The starting design is a 92-residue helical minibinder that rests its third and fourth helices and its acidic tail against the target, the galactose/methyl galactoside import ATP-binding protein MglA.

Target sequence: MSAPATVTAPALRLRGITKSFGHVVALRDVDLDAYPGEILAIVGDNGAGKSSLVRTMSGIHRPDSGEVWVRDQEHSLHSPADARAAGIATVFQDLALVEVLDVATNMFLGQIPRRGLFADRRRMETESREFLDELNVTVSSVRTQIGMLSGGQRQIIAIARAVRTGGHIVILDEPTAALGVRETAQAAHIIATLRDRGNTVILISHDMGLVFELADRIHVMRLGAVAGVRRREDTTRDEIIALITGSLNDDTAGASA

Starting design: EKIDFENLSDEELKEILIDVAKKYGIDVDLFLNPEILRIAIKALRKLIENGFIDPDDIFSFAEVVKILVRAFYNGDYDDDDFLEELEEEEEQ

Co-folded model of the target and the binder:
């Protein structure tokens, strides 16, 4: 592994993404770059296009026009499975945990390891415990049913599963919206750990405190278009709010970061 | 051919669930209960939307369906009962 990686190449690149639903234009010529080892925050008011953008990157919505590039290869994401195969893992605000199943089973759904004709239950439990411990996640037992966990515990498990299943690009849709202060701090730690391990992290959040704590770059959406992109270290909360509200707009939105 | 995930309806997902259950001999009578069906469809949709299962990959999909059916037959989501039932199934 070469030590000075050329980390300027984007892991995810969107170019000219446009999407309409009937007469409603949800995305208008959206460009986006997300880099390995970086947290890119996507911010904007309700109706700014954030949900449509997440769903496009996740293969749920197919854009009317534009290009999606993952690790310098163009992809036509026709399904969530296509996005997953391309290396994109998304944790939506409505978590994809099966409440009637335990933690270990949820961690391995879709990839249950086998020993002969049987699921390798011991491996599932051991690997789940080890991975959660690596992330400093406290769960009394990986045999606990998801439905018995707090909302914050469920959120953390969902993030851990997305990471464990091989997503090089991890999209987190409002991951702290329903969390208290302590749980938000735990989520923030895990998100930072993902970046530090080299993942490309895209964080959708309305919490400016969290964004300014975690993000390396901030991608501002307004009315379905890119209002501006800033490096966190080169901007202020007031400037980002001005981009969100339309008091400020960039001449070449999304072209650089 | 490929499923249109942008417009995947609950009725289409129900049809896929039933087809998979028939192919793998999984008892579909459980899904005559509308509440159980609703919970299963919600779980499957969440997993599909997150890319953890692909209904076009019938083997991976069937595995998840079988796990869900076993969980519902336990009836009262006791961790010990649920895990024991899965282990018995896995050992066959």
């Amino acid at each position: 592994m070469s030590a000075p990686a050329t980390v300027t190449a984007p892991a995810l690149r969107l170019r000219g993404i446009t999407k309409s639903f009937g007469h409603v234009v949800a995305l208008r010529d959206v460009d986006l770059d997300a880099y390995p080892g970086e947290i890119l925050a996507i911010v904007g008011d309700n109706g700014a296009g954030k949900s449509s953008l997440v769903r496009t990157m996740s293969g749920i919505h197919r854009p009317d026009s534009g290009e999606v590039w993952v690790r310098d290869q163009e992809h036509s994401l026709h399904s969530p499975a296509d996005a997953r195969a391309a290396g994109i893992a998304t944790v939506f605000q409505d978590l994809a945990l099966v409440e009637v199943l335990d933690v270990a089973t949820n961690m391995f759904l879709g990839q249950i390891p086998r020993r002969g004709l049987f699921a390798d239950r011991r491996r599932m439990e051991t690997e789940s415990r080890e991975f959660l411990d690596e992330l400093n996640v406290t769960v009394s037992s990986v045999r606990t049913q998801i439905g018995m966990l707090s909302g914050g515990q469920r959120q953390i498990i969902a993030i851990a599963r997305a990471v464990r299943t091989g997503g090089h690009i991890v999209i987190l849709d409002e991951p702290t919206a329903a969390l208290g202060v302590r749980e938000t701090a735990q989520a923030a730690h895990i998100i930072a750990t993902l970046r530090d391990r080299g993942n490309t992290v895209i964080l959708i959040s309305h919490d400016m405190g969290l964004v300014f704590e975690l993000a390396d770059r901030i991608h501002v959406m307004r009315l379905g278009a890119v209002a501006g992109v800033r490096r966190r270290e080169d901007t202020t909360r007031d400037e980002i709010i001005a981009l969100i509200t339309g008091s400020l707009n960039d001449d070449t939105a999304g072209a650089s970061a | 051919e490929k499923i249109d995930f942008e417009n995947l309806s609950d009725e289409e997902l129900k049809e896929i669930l039933i087809d998979v259950a028939k192919k793998y001999g999984i008892d579909v009578d459980l899904f005559l209960n509308p509440e159980i069906l609703r919970i299963a469809i919600k779980a499957l949709r969440k997993l599909i939307e997150n890319g953890f299962i692909d209904p076009d990959d019938i083997f991976s999909f069937a595995e998840v369906v079988k796990i869900l059916v076993r969980a519902f037959y336990n009836g009262d989501y006791d961790d010990d009962d649920f895990l024991e039932e899965l282990e018995e199934e896995e050992e066959q």

On binder helix 3, Lys46, Leu47 and Asn50 meet a mostly nonpolar target patch around Phe92, Ala96, Val98 and Leu109. Binder Phe52 lies against target Arg84 and Arg161. Helix 4 covers target Val100, Leu101 and Ile112, and the tail reaches target Phe118 and Arg121.

All structures and outcomes here are a structural model's predictions, plausible but unverified by experiment. Each trial mutates the best binder so far, called the working design.

## Trial 1: Glu49, Phe82 and Glu91

Do Glu49→Ser, Phe82→Gln and Glu91→Arg make the binder stick better?

Prediction: No, they make binding worse, and the starting design stays.

Glu49 originally rests on target Ile60 and Phe82 on target Leu101, while Glu91 has no steady partner. The variant cannot be placed reliably on the target. Lost packing is a plausible cause, but no single mutation can be blamed.

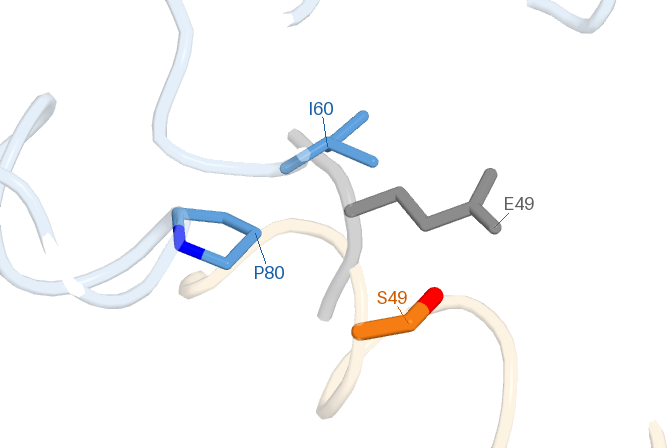
Glu49→Ser is shown with target Ile60 and Pro80, the old side chain in gray, the new in orange and the target residues in blue. These views use one predicted model apiece and draw its polar contacts as dashes; a bond that most other predictions lack is treated as absent in the text.

## Trial 2: Leu68 and Leu83

In terms of binding, is Leu68→Phe with Leu83→Phe an improvement or a regression?

Prediction: A regression, so both leucines remain.

Leu68 only grazes target Val98, and Leu83 lies against target Arg121. The rings may be too bulky for these sites, but the variant's position is too uncertain to tell.

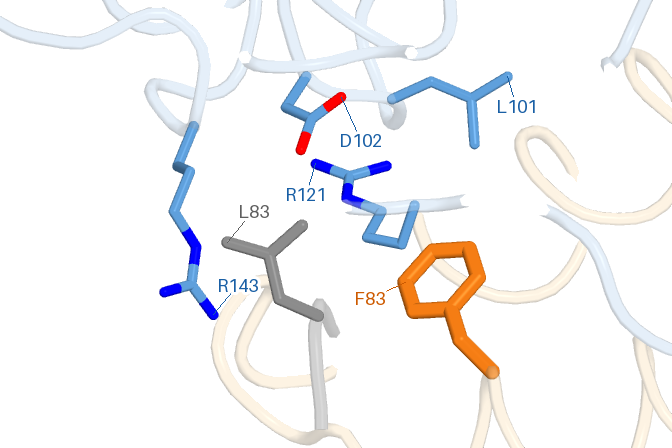
Leu83→Phe is overlaid on the earlier pose, with target Leu101, Asp102, Arg121 and Arg143.

## Trial 3: Asp79, Glu89 and Glu90

Is binding preserved, improved or reduced after Asp79→Asn, Glu89→Tyr and Glu90→Arg?

Prediction: Reduced, and the mutations are dropped.

Asp79 brushes target Arg143, while Glu90 and, more lightly, Glu89 touch target Phe118. No dependable bound arrangement emerges for the variant. A less negative tail may be a poorer match for this arginine-rich surface.

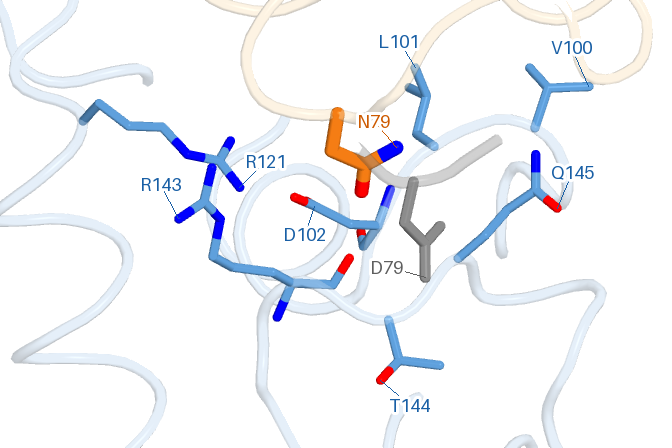
Asp79→Asn is overlaid on the earlier pose, with target residues including Asp102, Arg121 and Arg143.

## Trial 4: Leu68

Relative to the working design, is the Leu68→Val variant a tighter or a looser binder?

Prediction: Far looser, so leucine stays.

Leucine's slight contact with target Val98 hardly explains so large a loss, and the valine variant has no trustworthy placement. Perhaps the shorter side chain, which also favors helices less, unsettles helix 4.

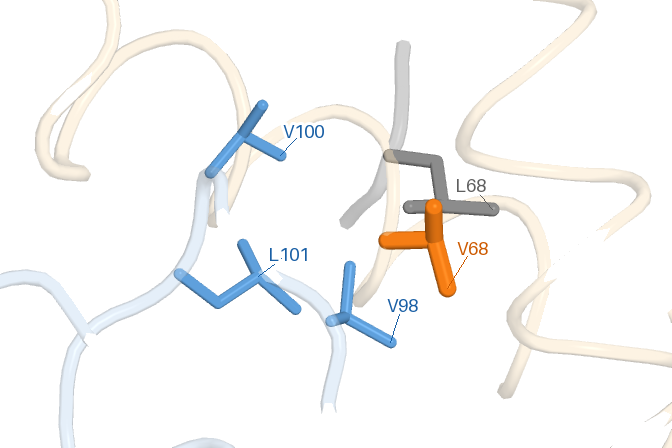
Leu68→Val is overlaid on the earlier pose, with target Val98, Val100 and Leu101.

## Trial 5: Lys46 and Phe52

Do Lys46→Arg and Phe52→Tyr help the binder hold on to the target?

Prediction: Yes, binding improves, and both enter the working design.

Lys46 touches target Leu95 and Ala96 and hydrogen-bonds to the Leu95 backbone. Arg46 still touches Ala96 and forms salt bridges with target Asp94 and Glu99. Tyr52 retains the ring's contacts with target Arg84 and Arg161, reaches target Thr165, and adds hydrogen bonds to Arg84 and the backbone of target Ala162. Both side chains find new polar partners, so either could account for the gain.

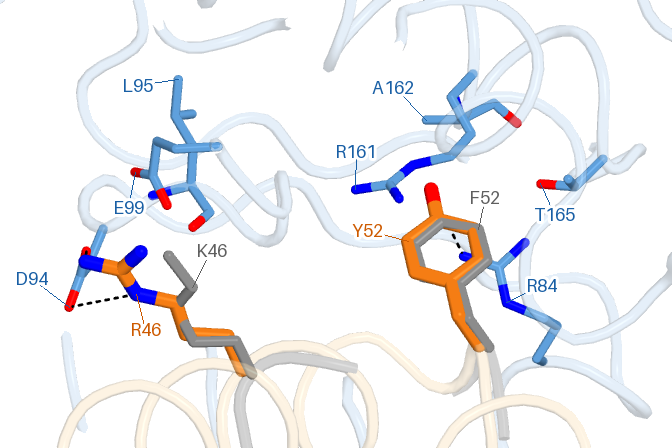
Phe52→Tyr and Lys46→Arg are shown with target residues including Arg84, Asp94, Glu99 and Ala162.

## Trial 6: Asn50

Is Asn50→Gln a step forward or a step back for binding?

Prediction: A step forward, and it is kept.

Like asparagine, Gln50 lies against target Phe92 and Ala96 and hydrogen-bonds through its backbone to target Arg84. It adds a hydrogen bond to the backbone of target Asp94, probably because the extra methylene brings its amide within reach. Some tail contacts also rearrange.

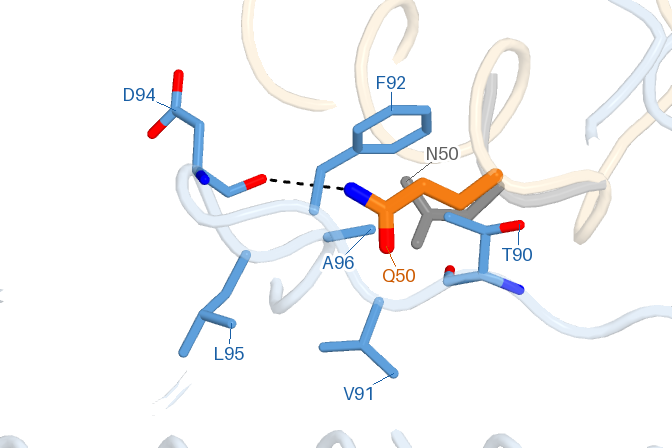
Asn50→Gln is shown with target residues including Phe92, Asp94 and Ala96.

## Trial 7: Ile39 and Leu68

Following Ile39→Met and Leu68→Ile, is binding preserved, improved or reduced?

Prediction: Improved, and both are carried forward.

Position 39 has no steady target contact before or after. Leu68 by now sits against target Val98, as does Ile68. Nearby, binder Ala71 gains contact with target Leu101 and binder Phe72 with Val98, although other contacts lapse. Isoleucine keeps leucine's volume, unlike valine or phenylalanine, and may seat helix 4 better, but Met39 could contribute too.

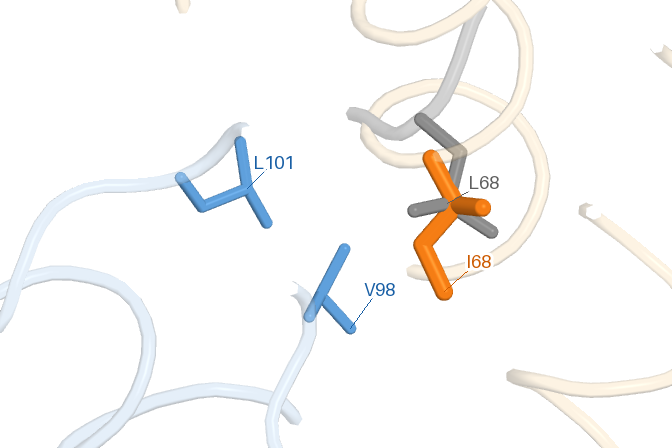
Leu68→Ile is shown with target Val98 and Leu101.

## Trial 8: Ser60 and Tyr77

Do Ser60→Ala and Tyr77→Asp give a tighter or a looser binder?

Prediction: Neither; affinity is about the same, and the working design stands.

Ser60 hydrogen-bonds to the backbone of target Gly110, and Tyr77 leans on target Leu101 and Thr105. Neither replacement holds a steady contact, suggesting that these interactions add little net strength.

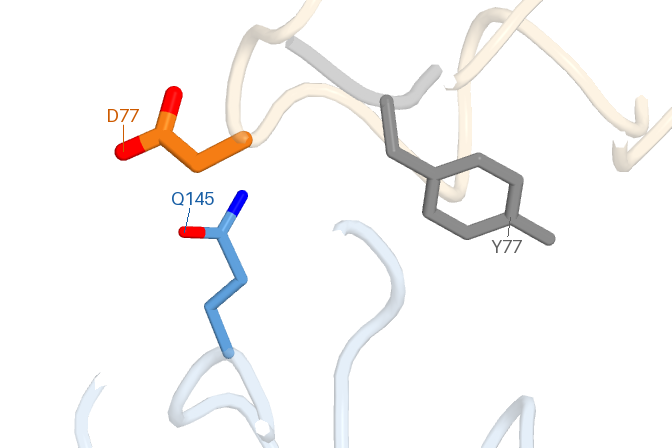
Tyr77→Asp is shown with target Gln145, the old binder overlaid on the new pose.

## Trial 9: Leu17, Asp76 and Tyr77

Does the binder stick better with Leu17→Val, Asp76→Gly and Tyr77→Ile?

Prediction: Yes, binding improves, and all three are adopted.

Neither residue at 17 engages the target. Asp76 has no regular partner, whereas Gly76 skims target Val100 and Gln145. Ile77 keeps tyrosine's contact with target Leu101 but gives up Thr105. Further along, binder Phe82 gains target Arg121 and binder Glu85 gains target Leu117. Glycine's flexibility may help the tail settle, though its effect is not isolated.

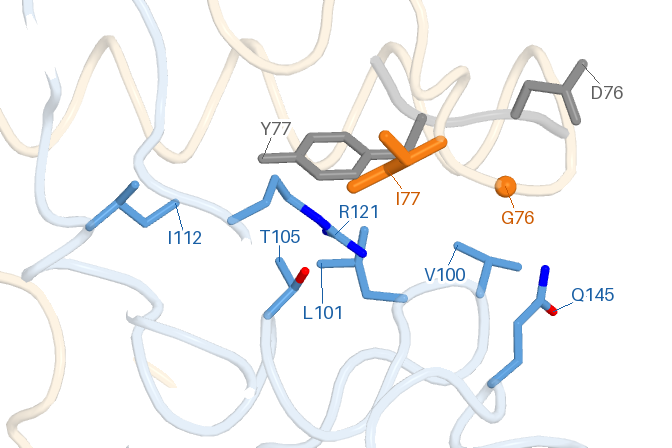
Tyr77→Ile and Asp76→Gly are shown with target residues including Val100, Leu101, Thr105 and Gln145.

## Trial 10: Phe59

For binding, is Phe59→Gln an improvement or a regression?

Prediction: Neither; it performs about on par, and Phe59 stays.

Neither side chain makes lasting contact with the target, which probably explains the indifference. Elsewhere, binder Ile77 gains target Thr105, while binder Arg46 loses a hydrogen bond it has acquired to the backbone of target Leu95.

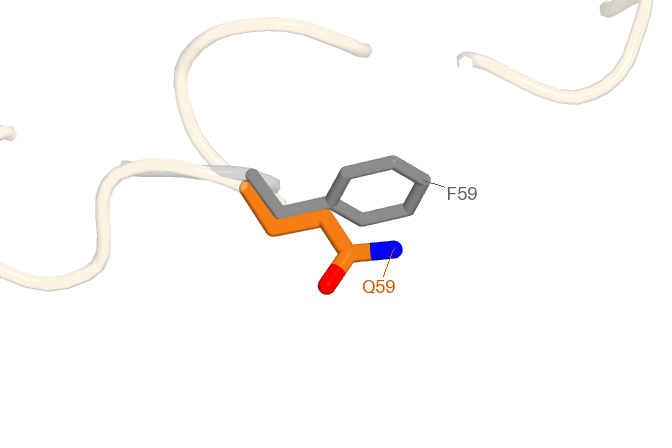
Phe59→Gln is shown with no target residue near enough to draw.

## Trial 11: Gly75 and Glu84

Do Gly75→Leu and Glu84→Asp preserve, improve or reduce binding?

Prediction: They reduce it, and neither is kept.

The Gly75 backbone hydrogen-bonds to target Gln145; Leu75 loses that bond and merely brushes target Val100. Asp84 gives up glutamate's faint contacts with target Arg114, Leu117 and Phe118. Binder Ile77 and Phe82 also lose packing, though binder Asp79 gains some. The loop may need a bend that glycine makes more easily.

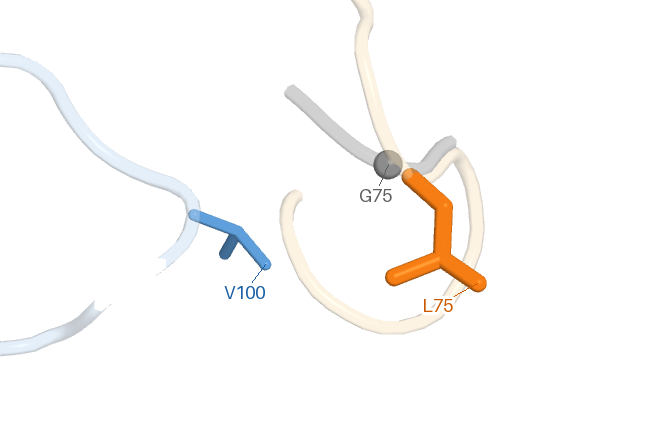
Gly75→Leu is shown with target Val100.

## Trial 12: Glu49 and Glu63

Is binding tighter or looser with Glu49→Ala and Glu63→Asp?

Prediction: Looser, so both glutamates remain.

Glu49 rests against target Ile60, while Ala49 scarcely reaches that residue or target Pro80. Asp63 preserves the salt bridge to target Arg114. Suspicion therefore falls on position 49, also shortened in trial 1, but neither trial changes it alone.

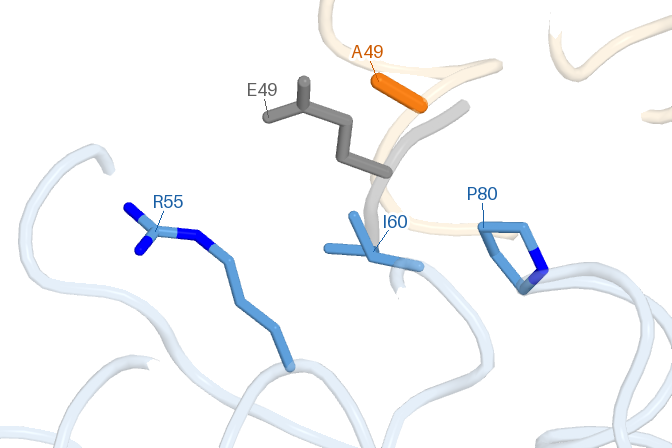
Glu49→Ala is shown with target Arg55, Ile60 and Pro80.

## Trial 13: Tyr52 and Leu83

Do Tyr52→Arg and Leu83→Arg strengthen the binder's grip?

Prediction: No, binding is far worse, and both are discarded.

Arg52 trades tyrosine's hydrogen bond to the backbone of target Ala162 for one to that of target Ala96. It loses target Thr165 and puts a positive charge beside target Arg161. Leu83 sits on target Ala119, whereas Arg83 only grazes target Phe118. Repulsion and lost packing plausibly both contribute.

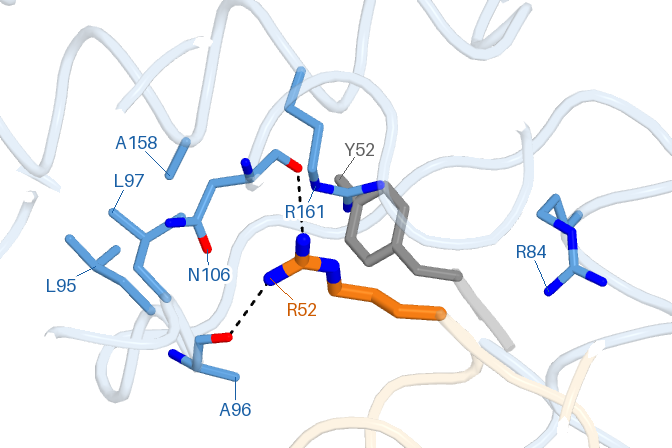
Tyr52→Arg is shown with target residues including Arg84, Ala96 and Arg161.

## Trial 14: Ile67

Is Ile67→Ala a gain or a loss for binding?

Prediction: A large loss, so isoleucine stays.

Ile67 spans target Leu101 and Leu109, but alanine reaches only Leu101. The binder shifts, parting its Glu6 from target Lys19 and His61 and its Glu49 from target Ile60. This suggests that isoleucine's nonpolar bulk anchors the wider interface.

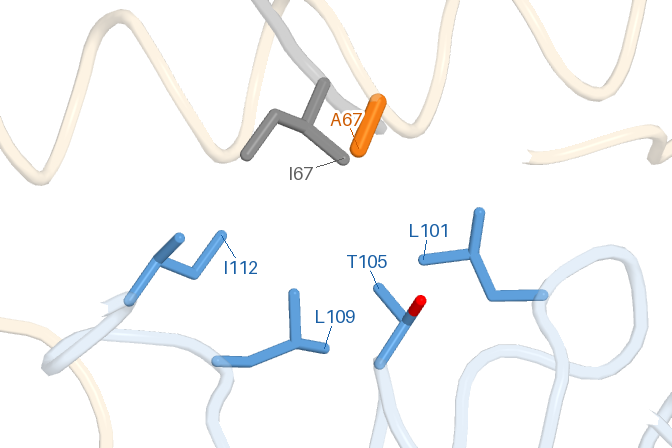
Ile67→Ala is shown with target Leu101, Thr105, Leu109 and Ile112.

## What the target wants

The best design comes from trial 9 and carries Leu17→Val, Ile39→Met, Lys46→Arg, Asn50→Gln, Phe52→Tyr, Leu68→Ile, Asp76→Gly and Tyr77→Ile. It is predicted to bind far better than the start, with a confidently modelled interface.

Final design: EKIDFENLSDEELKEIVIDVAKKYGIDVDLFLNPEILRMAIKALRRLIEQGYIDPDDIFSFAEVVKIIVRAFYNGGIDDDDFLEELEEEEEQ

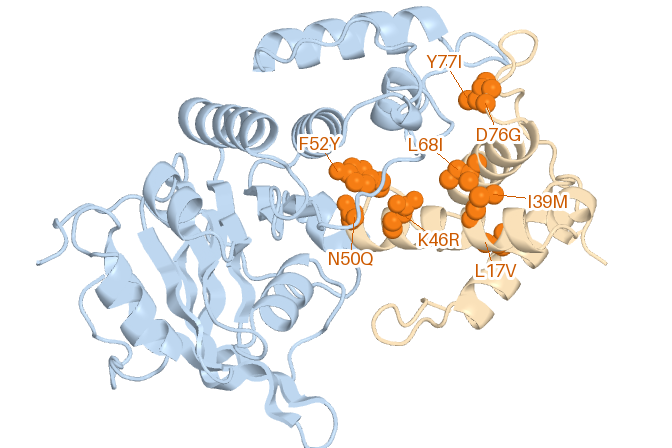
The final complex shows the target in pale blue and the binder in pale orange, with side chains that differ from the start as orange spheres.

Around helix 3, the predictions favor side chains that combine packing with polar bonds: binder Arg46 and Gln50 at target Asp94, and binder Tyr52 at target Arg161 and Ala162. Of these gains, only Gln50's is isolated.

On helix 4, they favor hydrophobic bulk, with binder Ile67 on target Leu101 and Leu109, and binder Ile68 and Phe72 on target Val98. In the tail, the favored design has glycines at 75 and 76 and lodges its Phe82 among target Thr105, Ile112, Ala119, Arg121 and Met124. Binder positions 59, 60 and 77 appear more tolerant.

The predictions argue most clearly against shrinking binder residues 67 or 68. Combined mutations also caution against shortening Glu49, replacing Gly75, making the tail less acidic, or bringing positive charge near the target's arginines.